Researcher: The target is a metallopeptidase family protein from Thermoleophilia.

Target sequence: MPTQAEFEVLVGNAMDLVPEPFREALEEVAVVVEAYGPPHMGPLFGLYQGVPRTRPEGSGFGQLPPRITLYMHPMVDRFHDPGQLIEQIRITLLHELGHHLGMDEQQLEELGYG

Starting binder: MSREEREERRFEEIMREYEEAVRRVAEEEGVSEEKLRELLEGGRNLLRQILELRVVWLRSKKLVRELEELGYSERIIELLVEAIRRVIRMLSSR

Predicted starting complex, target first:
């Protein structure tokens, strides 16, 4: 079981594997790691929180940009091989970046990021 | 001293250095008192959120564009970008 610090290293490795156009989108979000997801939502790997890219009014200085949260324990409990874990982190990032780009769940599934 | 207390002390040190540098450059550039206050308030709020949410990764490209649109100089923008980098590095070093 990796520590949170070790998991964060794997997140960095996964970010290096994010292809365009998602790599550019990654520069528009903050990434956060949490140990567990919300208890009422079941085991989530990640969550996108923020203002939709399609121009909502009211972004001001001093607010954190939209964020992607990665949930460590749901992933490390299921993916024990480091290579599989890095790949799942990458897929989770792509899924949440897809939400940042305005994709729905069907679009994400069609790209293999569901 | 607990890790949390050490992180808070280091964060306040980073914050103090950032705000002092911003005030110095703003004075040199003739930035209005109102614009300086907005910058300091926004910067403190942003840096505090980075600390509290324990952000592990953030690029500044969108933030830089937003600050440029608000009329802040490259010098001032760079001070905030460096402060962000310092807080994230602090969180990563544990």

All structures and binding changes here are computed predictions, not measurements.

The first candidate is R59G, at a binder loop arginine resting against target E27. What happens?

Modeller: The modelled interface improves greatly, and this becomes the parent for further changes. G59 forms a backbone hydrogen bond with target V29, and binder W57 gains one to target L26's backbone. Glycine's flexibility probably lets the backbones fit together.

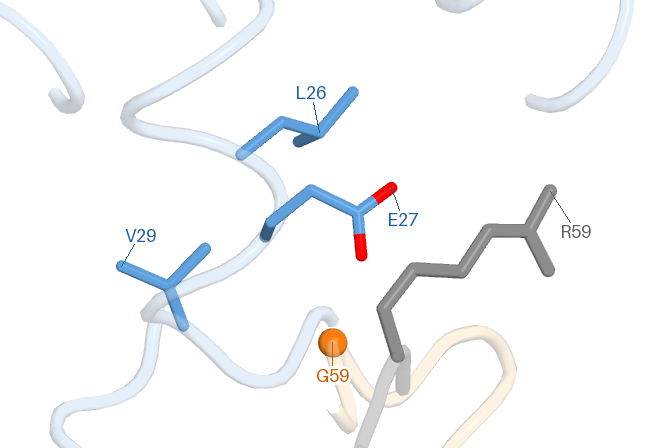
R59G near target L26, E27 and V29, with the old side chain gray, the new residue orange and target residues blue. Each close-up shows one of several predicted models, with close polar atoms joined by dashes; only those that persist from model to model count as bonds in the text.

Researcher: What about L67F, where the binder's third helix touches target F61?

Modeller: The modelled interaction gets weaker, so leucine stays. The new ring reaches target F61, but binder L63 and L80 lose contact with it, suggesting that the bulkier residue crowds its neighbours.

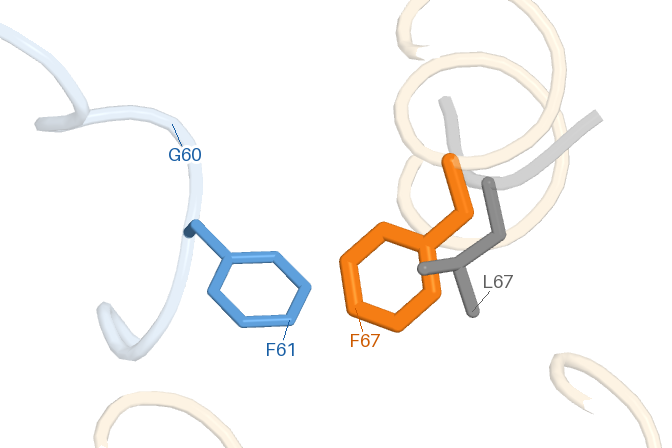
L67F beside target G60 and F61.

Researcher: L53W changes a second-helix leucine touching target R67, while G59F replaces the glycine bonded to target V29. How do they fare?

Modeller: The pair is predicted to be very damaging, and no reliable bound arrangement emerges. Either large ring might obstruct the fit, but their effects cannot be separated.

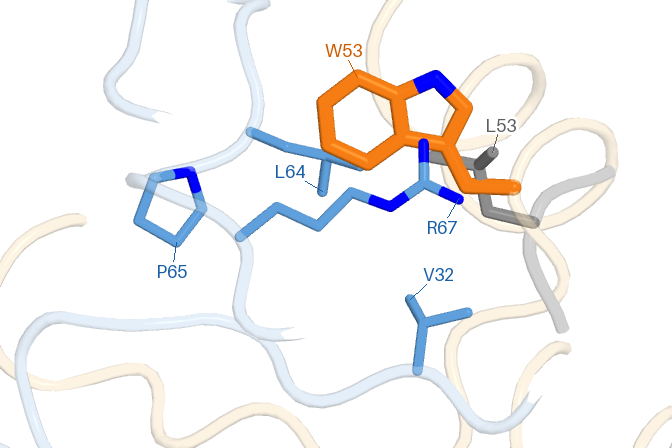
L53W near target V32, L64, P65 and R67.

Researcher: And R54V with V56H? Binder loop residue R54 has no steady partner, whereas binder strand residue V56 touches target E8, V31 and V33 and pairs backbones with V31.

Modeller: The modelled interface deteriorates sharply, leaving the binder's placement uncertain. Histidine may suit this largely nonpolar strand less than valine, though losing the arginine could also matter.

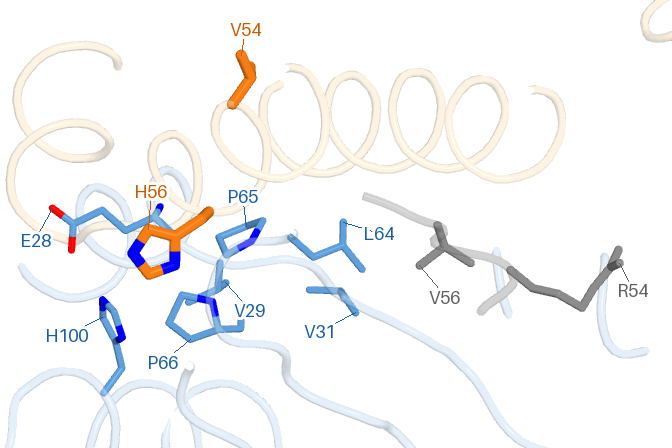
V56H and R54V laid onto the parent's pose, with target V29, V31 and L64.

Researcher: V55I enlarges a binder loop residue lying against target L64. What follows?

Modeller: A weaker modelled interaction. Isoleucine keeps that contact and adds target A30 and V32, so the contacts do not explain the loss. Touching more is not necessarily fitting better.

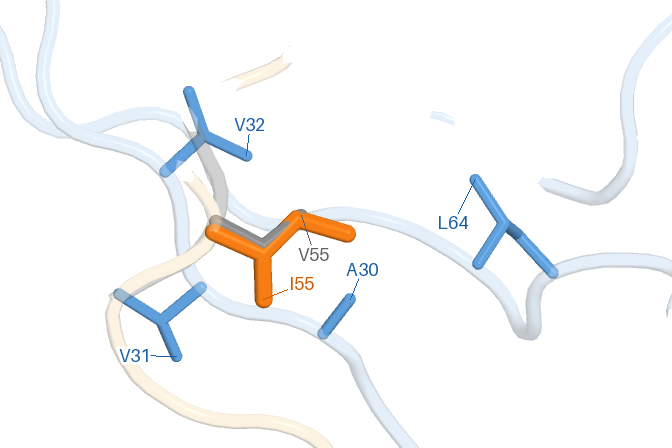
V55I among target A30, V31, V32 and L64.

Researcher: What does R54M do alone, at that loop position without a steady target contact?

Modeller: It is predicted to be highly damaging, with no dependable placement of the binder. Direct contacts offer no explanation; the arginine may support the binder's own shape or supply useful charge.

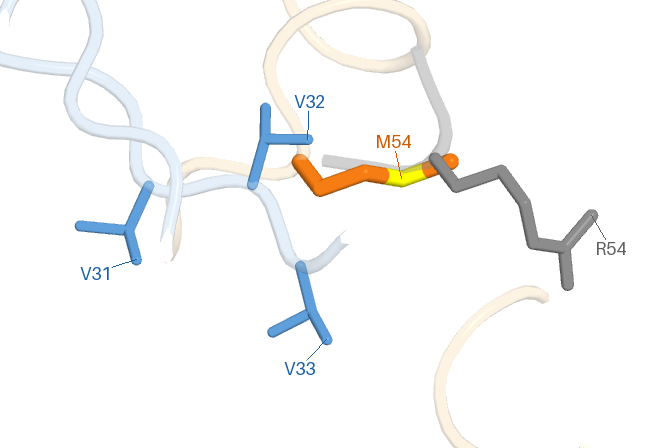
R54M laid onto the parent's pose, near target V31, V32 and V33.

Researcher: Suppose R54N and V55N change both that arginine and the valine touching target L64?

Modeller: The modelled interaction gets much weaker. N54 only grazes target Q4, V32 and V33, while N55 meets target V32 instead of L64. Losing the arginine or the hydrophobic contact could be responsible.

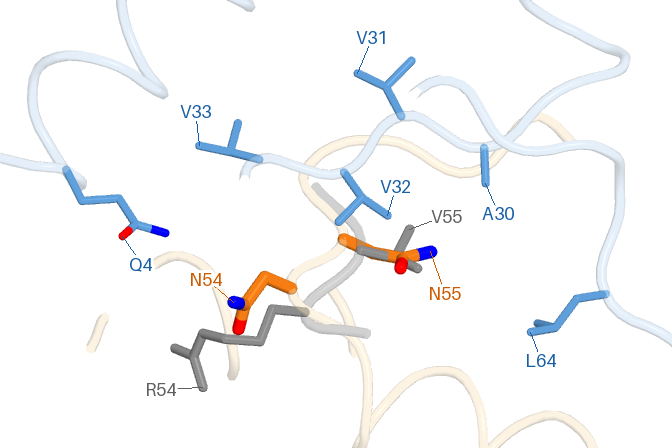
V55N and R54N with target Q4, V32, V33 and L64.

Researcher: Next are K61R in the third helix and L80V in the fourth. The lysine touches target E27, and the leucine target F61.

Modeller: The modelled interface improves, and both changes enter the parent. R61 adds a salt bridge to target E24 and a backbone hydrogen bond with E27, while V80 still meets target F61. Binder N45 also bonds to target G62's backbone. Arginine's reach toward this acidic patch plausibly helps, but neither change is isolated.

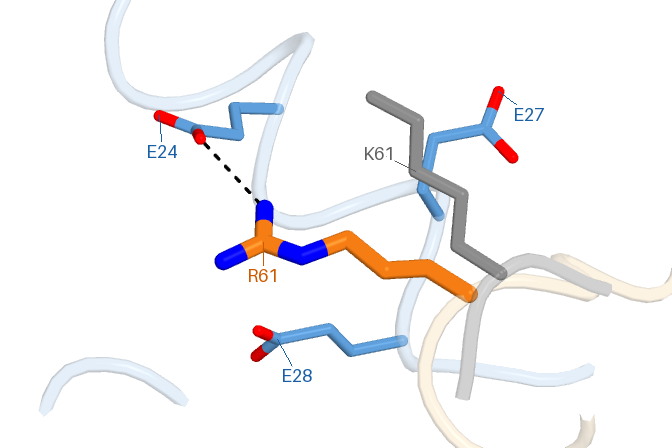
K61R beside target E24, E27 and E28.

Researcher: How about L39V, shortening a second-helix residue that just brushes target F61?

Modeller: It is predicted to be tolerated, without benefit, so the parent stands. Valine's contact is equally marginal, which may explain the indifference, although binder N45 loses its bond to target G62.

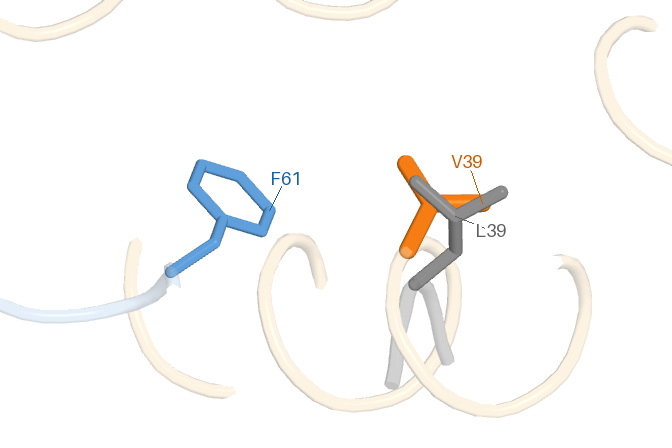
L39V near target F61.

Researcher: G59R and R61K restore two starting residues. The glycine bonds to target V29, and the arginine engages target E24 and E27. What results?

Modeller: The modelled interface deteriorates greatly. Both restored residues form salt bridges with target E27, but the E24 bridge and the bonds to the target backbone at L26, E27 and V29 disappear. Charge pairing apparently cannot replace that close fit.

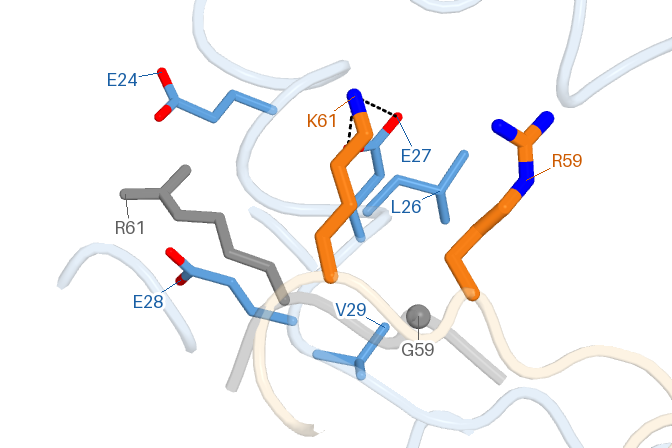
R61K and G59R with target E24, L26, E27 and V29.

Researcher: L46E puts a charge where the second helix meets target F61, G62 and L64. How does that go?

Modeller: It is predicted to be damaging. Glutamate hydrogen-bonds to the backbone of target G62 and Q63 but loses F61. Those bonds probably do not repay placing a charge among hydrophobic groups.

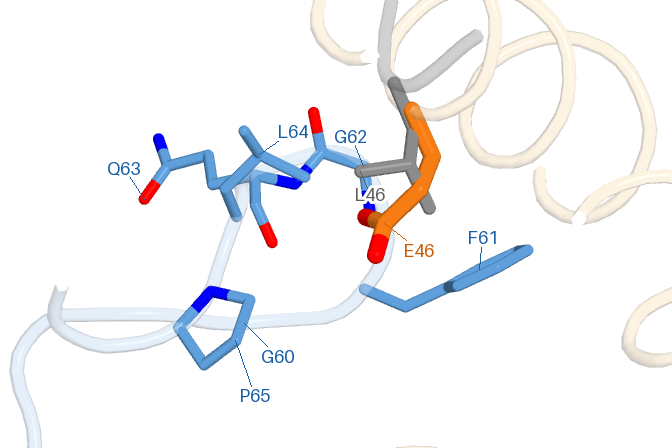
L46E beside target F61, G62, Q63 and L64.

Researcher: In the same helix, what about I50N with L53F? The isoleucine skims target L64, and the leucine lies against target R67.

Modeller: The modelled interaction becomes far weaker. N50 has no steady partner, although F53 touches both target residues. A polar residue at 50 might unsettle the helix, or the ring might fit poorly.

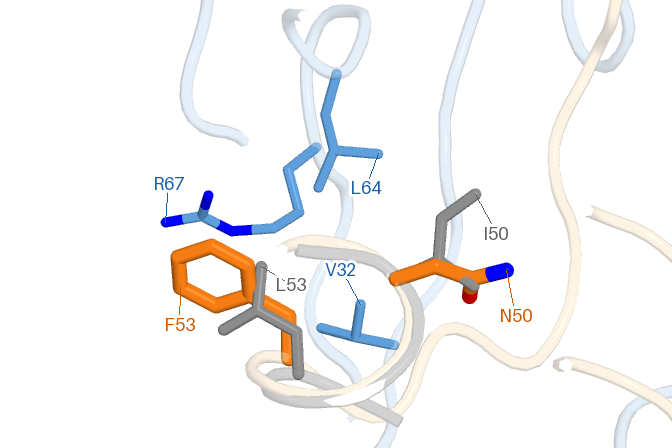
L53F and I50N near target V32, L64 and R67.

Researcher: Now G42E with W57E. The second-helix glycine grazes target F61 and G62; the strand tryptophan touches target M15 and V31 and bonds to the L26 and V31 backbones.

Modeller: Together they are predicted to be severely damaging. E42 gains contact along target G60 to G62. E57 keeps target M15 and the backbone pairing, but loses the V31 packing and L26 bond. Glutamate lacks tryptophan's broad ring and hydrogen-bond donor, a likely cost, though G42E may contribute.

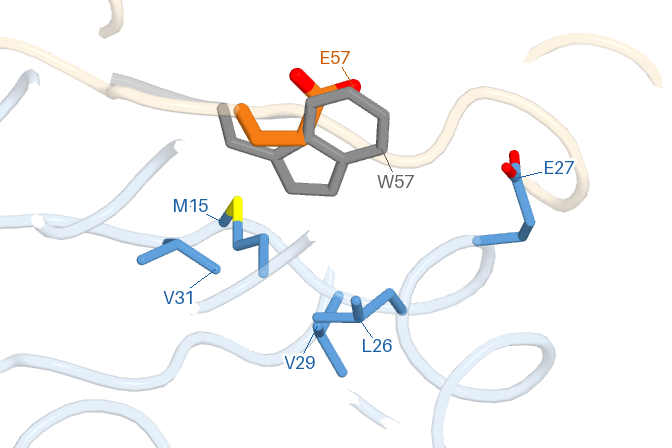
W57E among target M15, L26 and V31.

Researcher: And N45Q, lengthening the second-helix amide that bonds to target G62's backbone?

Modeller: The modelled interaction is essentially unchanged, and asparagine stays. Glutamine makes the same bond and also rests against G62, so either amide seems adequate.

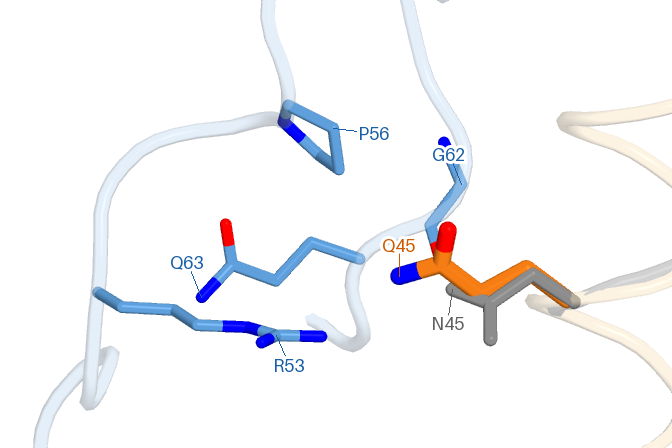
N45Q near target G62 and Q63.

Researcher: Consider I50P with L70Y. The second-helix isoleucine lightly touches target L64, and the third-helix leucine brushes target S59 and F61.

Modeller: The modelled interface deteriorates badly, with no trustworthy bound structure. Proline may disrupt the helix, but the tyrosine's share is unknown.

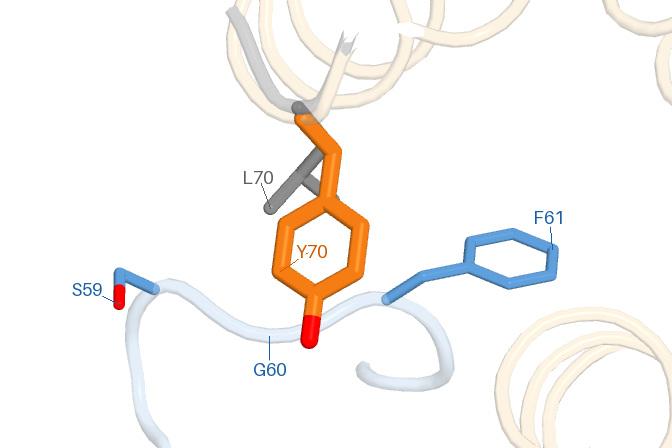
L70Y laid onto the parent's pose, near target S59, G60 and F61.

Researcher: R94E reverses the charge at the binder's C-terminus, which has no steady target contact. Does it matter?

Modeller: The change is predicted to be tolerated, with no real gain, and is not kept. Glutamate finds no steady partner either, presumably because this end lies outside the interface.

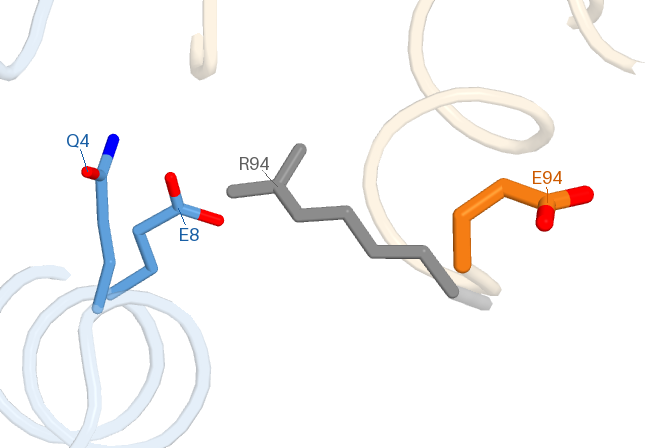
R94E with target Q4 and E8.

Researcher: What of K62I, at a third-helix lysine that only skims target E27?

Modeller: The modelled interaction gets stronger, and the change is kept. Isoleucine settles against target E28 and P66. Binder S60 gains a backbone bond with target E27, and binder R61 reaches target E28. A branched hydrocarbon probably suits the proline ring and glutamate's carbon stem.

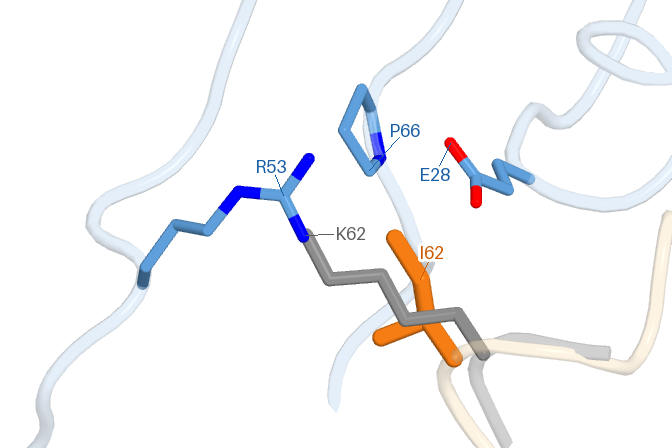
K62I near target E28, R53 and P66.

Researcher: Which design is best overall?

Modeller: That candidate, carrying R59G, K61R, K62I and L80V. Its modelled interface is confidently placed and greatly improved over the start.

Final binder: MSREEREERRFEEIMREYEEAVRRVAEEEGVSEEKLRELLEGGRNLLRQILELRVVWLGSRILVRELEELGYSERIIELVVEAIRRVIRMLSSR

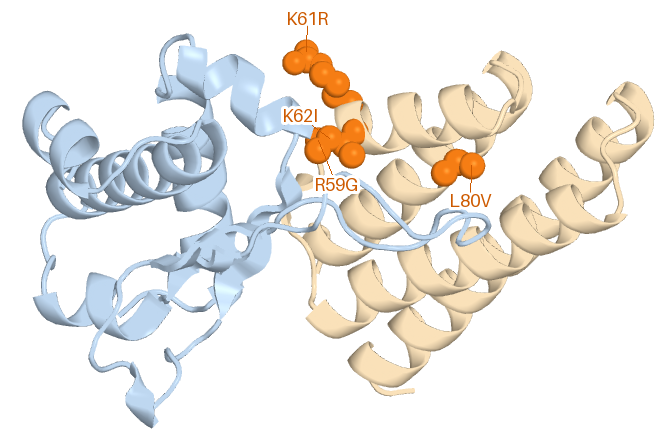
The final complex, with the target pale blue, the binder pale orange and side chains differing from the start as orange spheres.

Researcher: What does this target want from a binder?

Modeller: The predictions favor close backbone pairing: binder V56 and W57 with target V31, glycine at binder 59 with target V29, and binder S60 and R61 with target E27. Around this, they favor tryptophan at 57 against target M15 and L26, arginine at 61 bridging target E24 and E28, and hydrophobic isoleucine at 62 beside target P66.

Target F61 and L64 suit aliphatic partners, supplied by binder L39, L46, L63, L67 and V80, while binder Q49 offers an amide to target G62's backbone. The predictions also favor keeping binder R54 and V55, for reasons the contacts leave unclear. They disfavor a negative charge at binder 46 and phenylalanine at 67. Less certainly, because the changes come in pairs, they argue against bulk at 59, rings at 53, histidine at 56, glutamate at 57, and asparagine or proline at 50.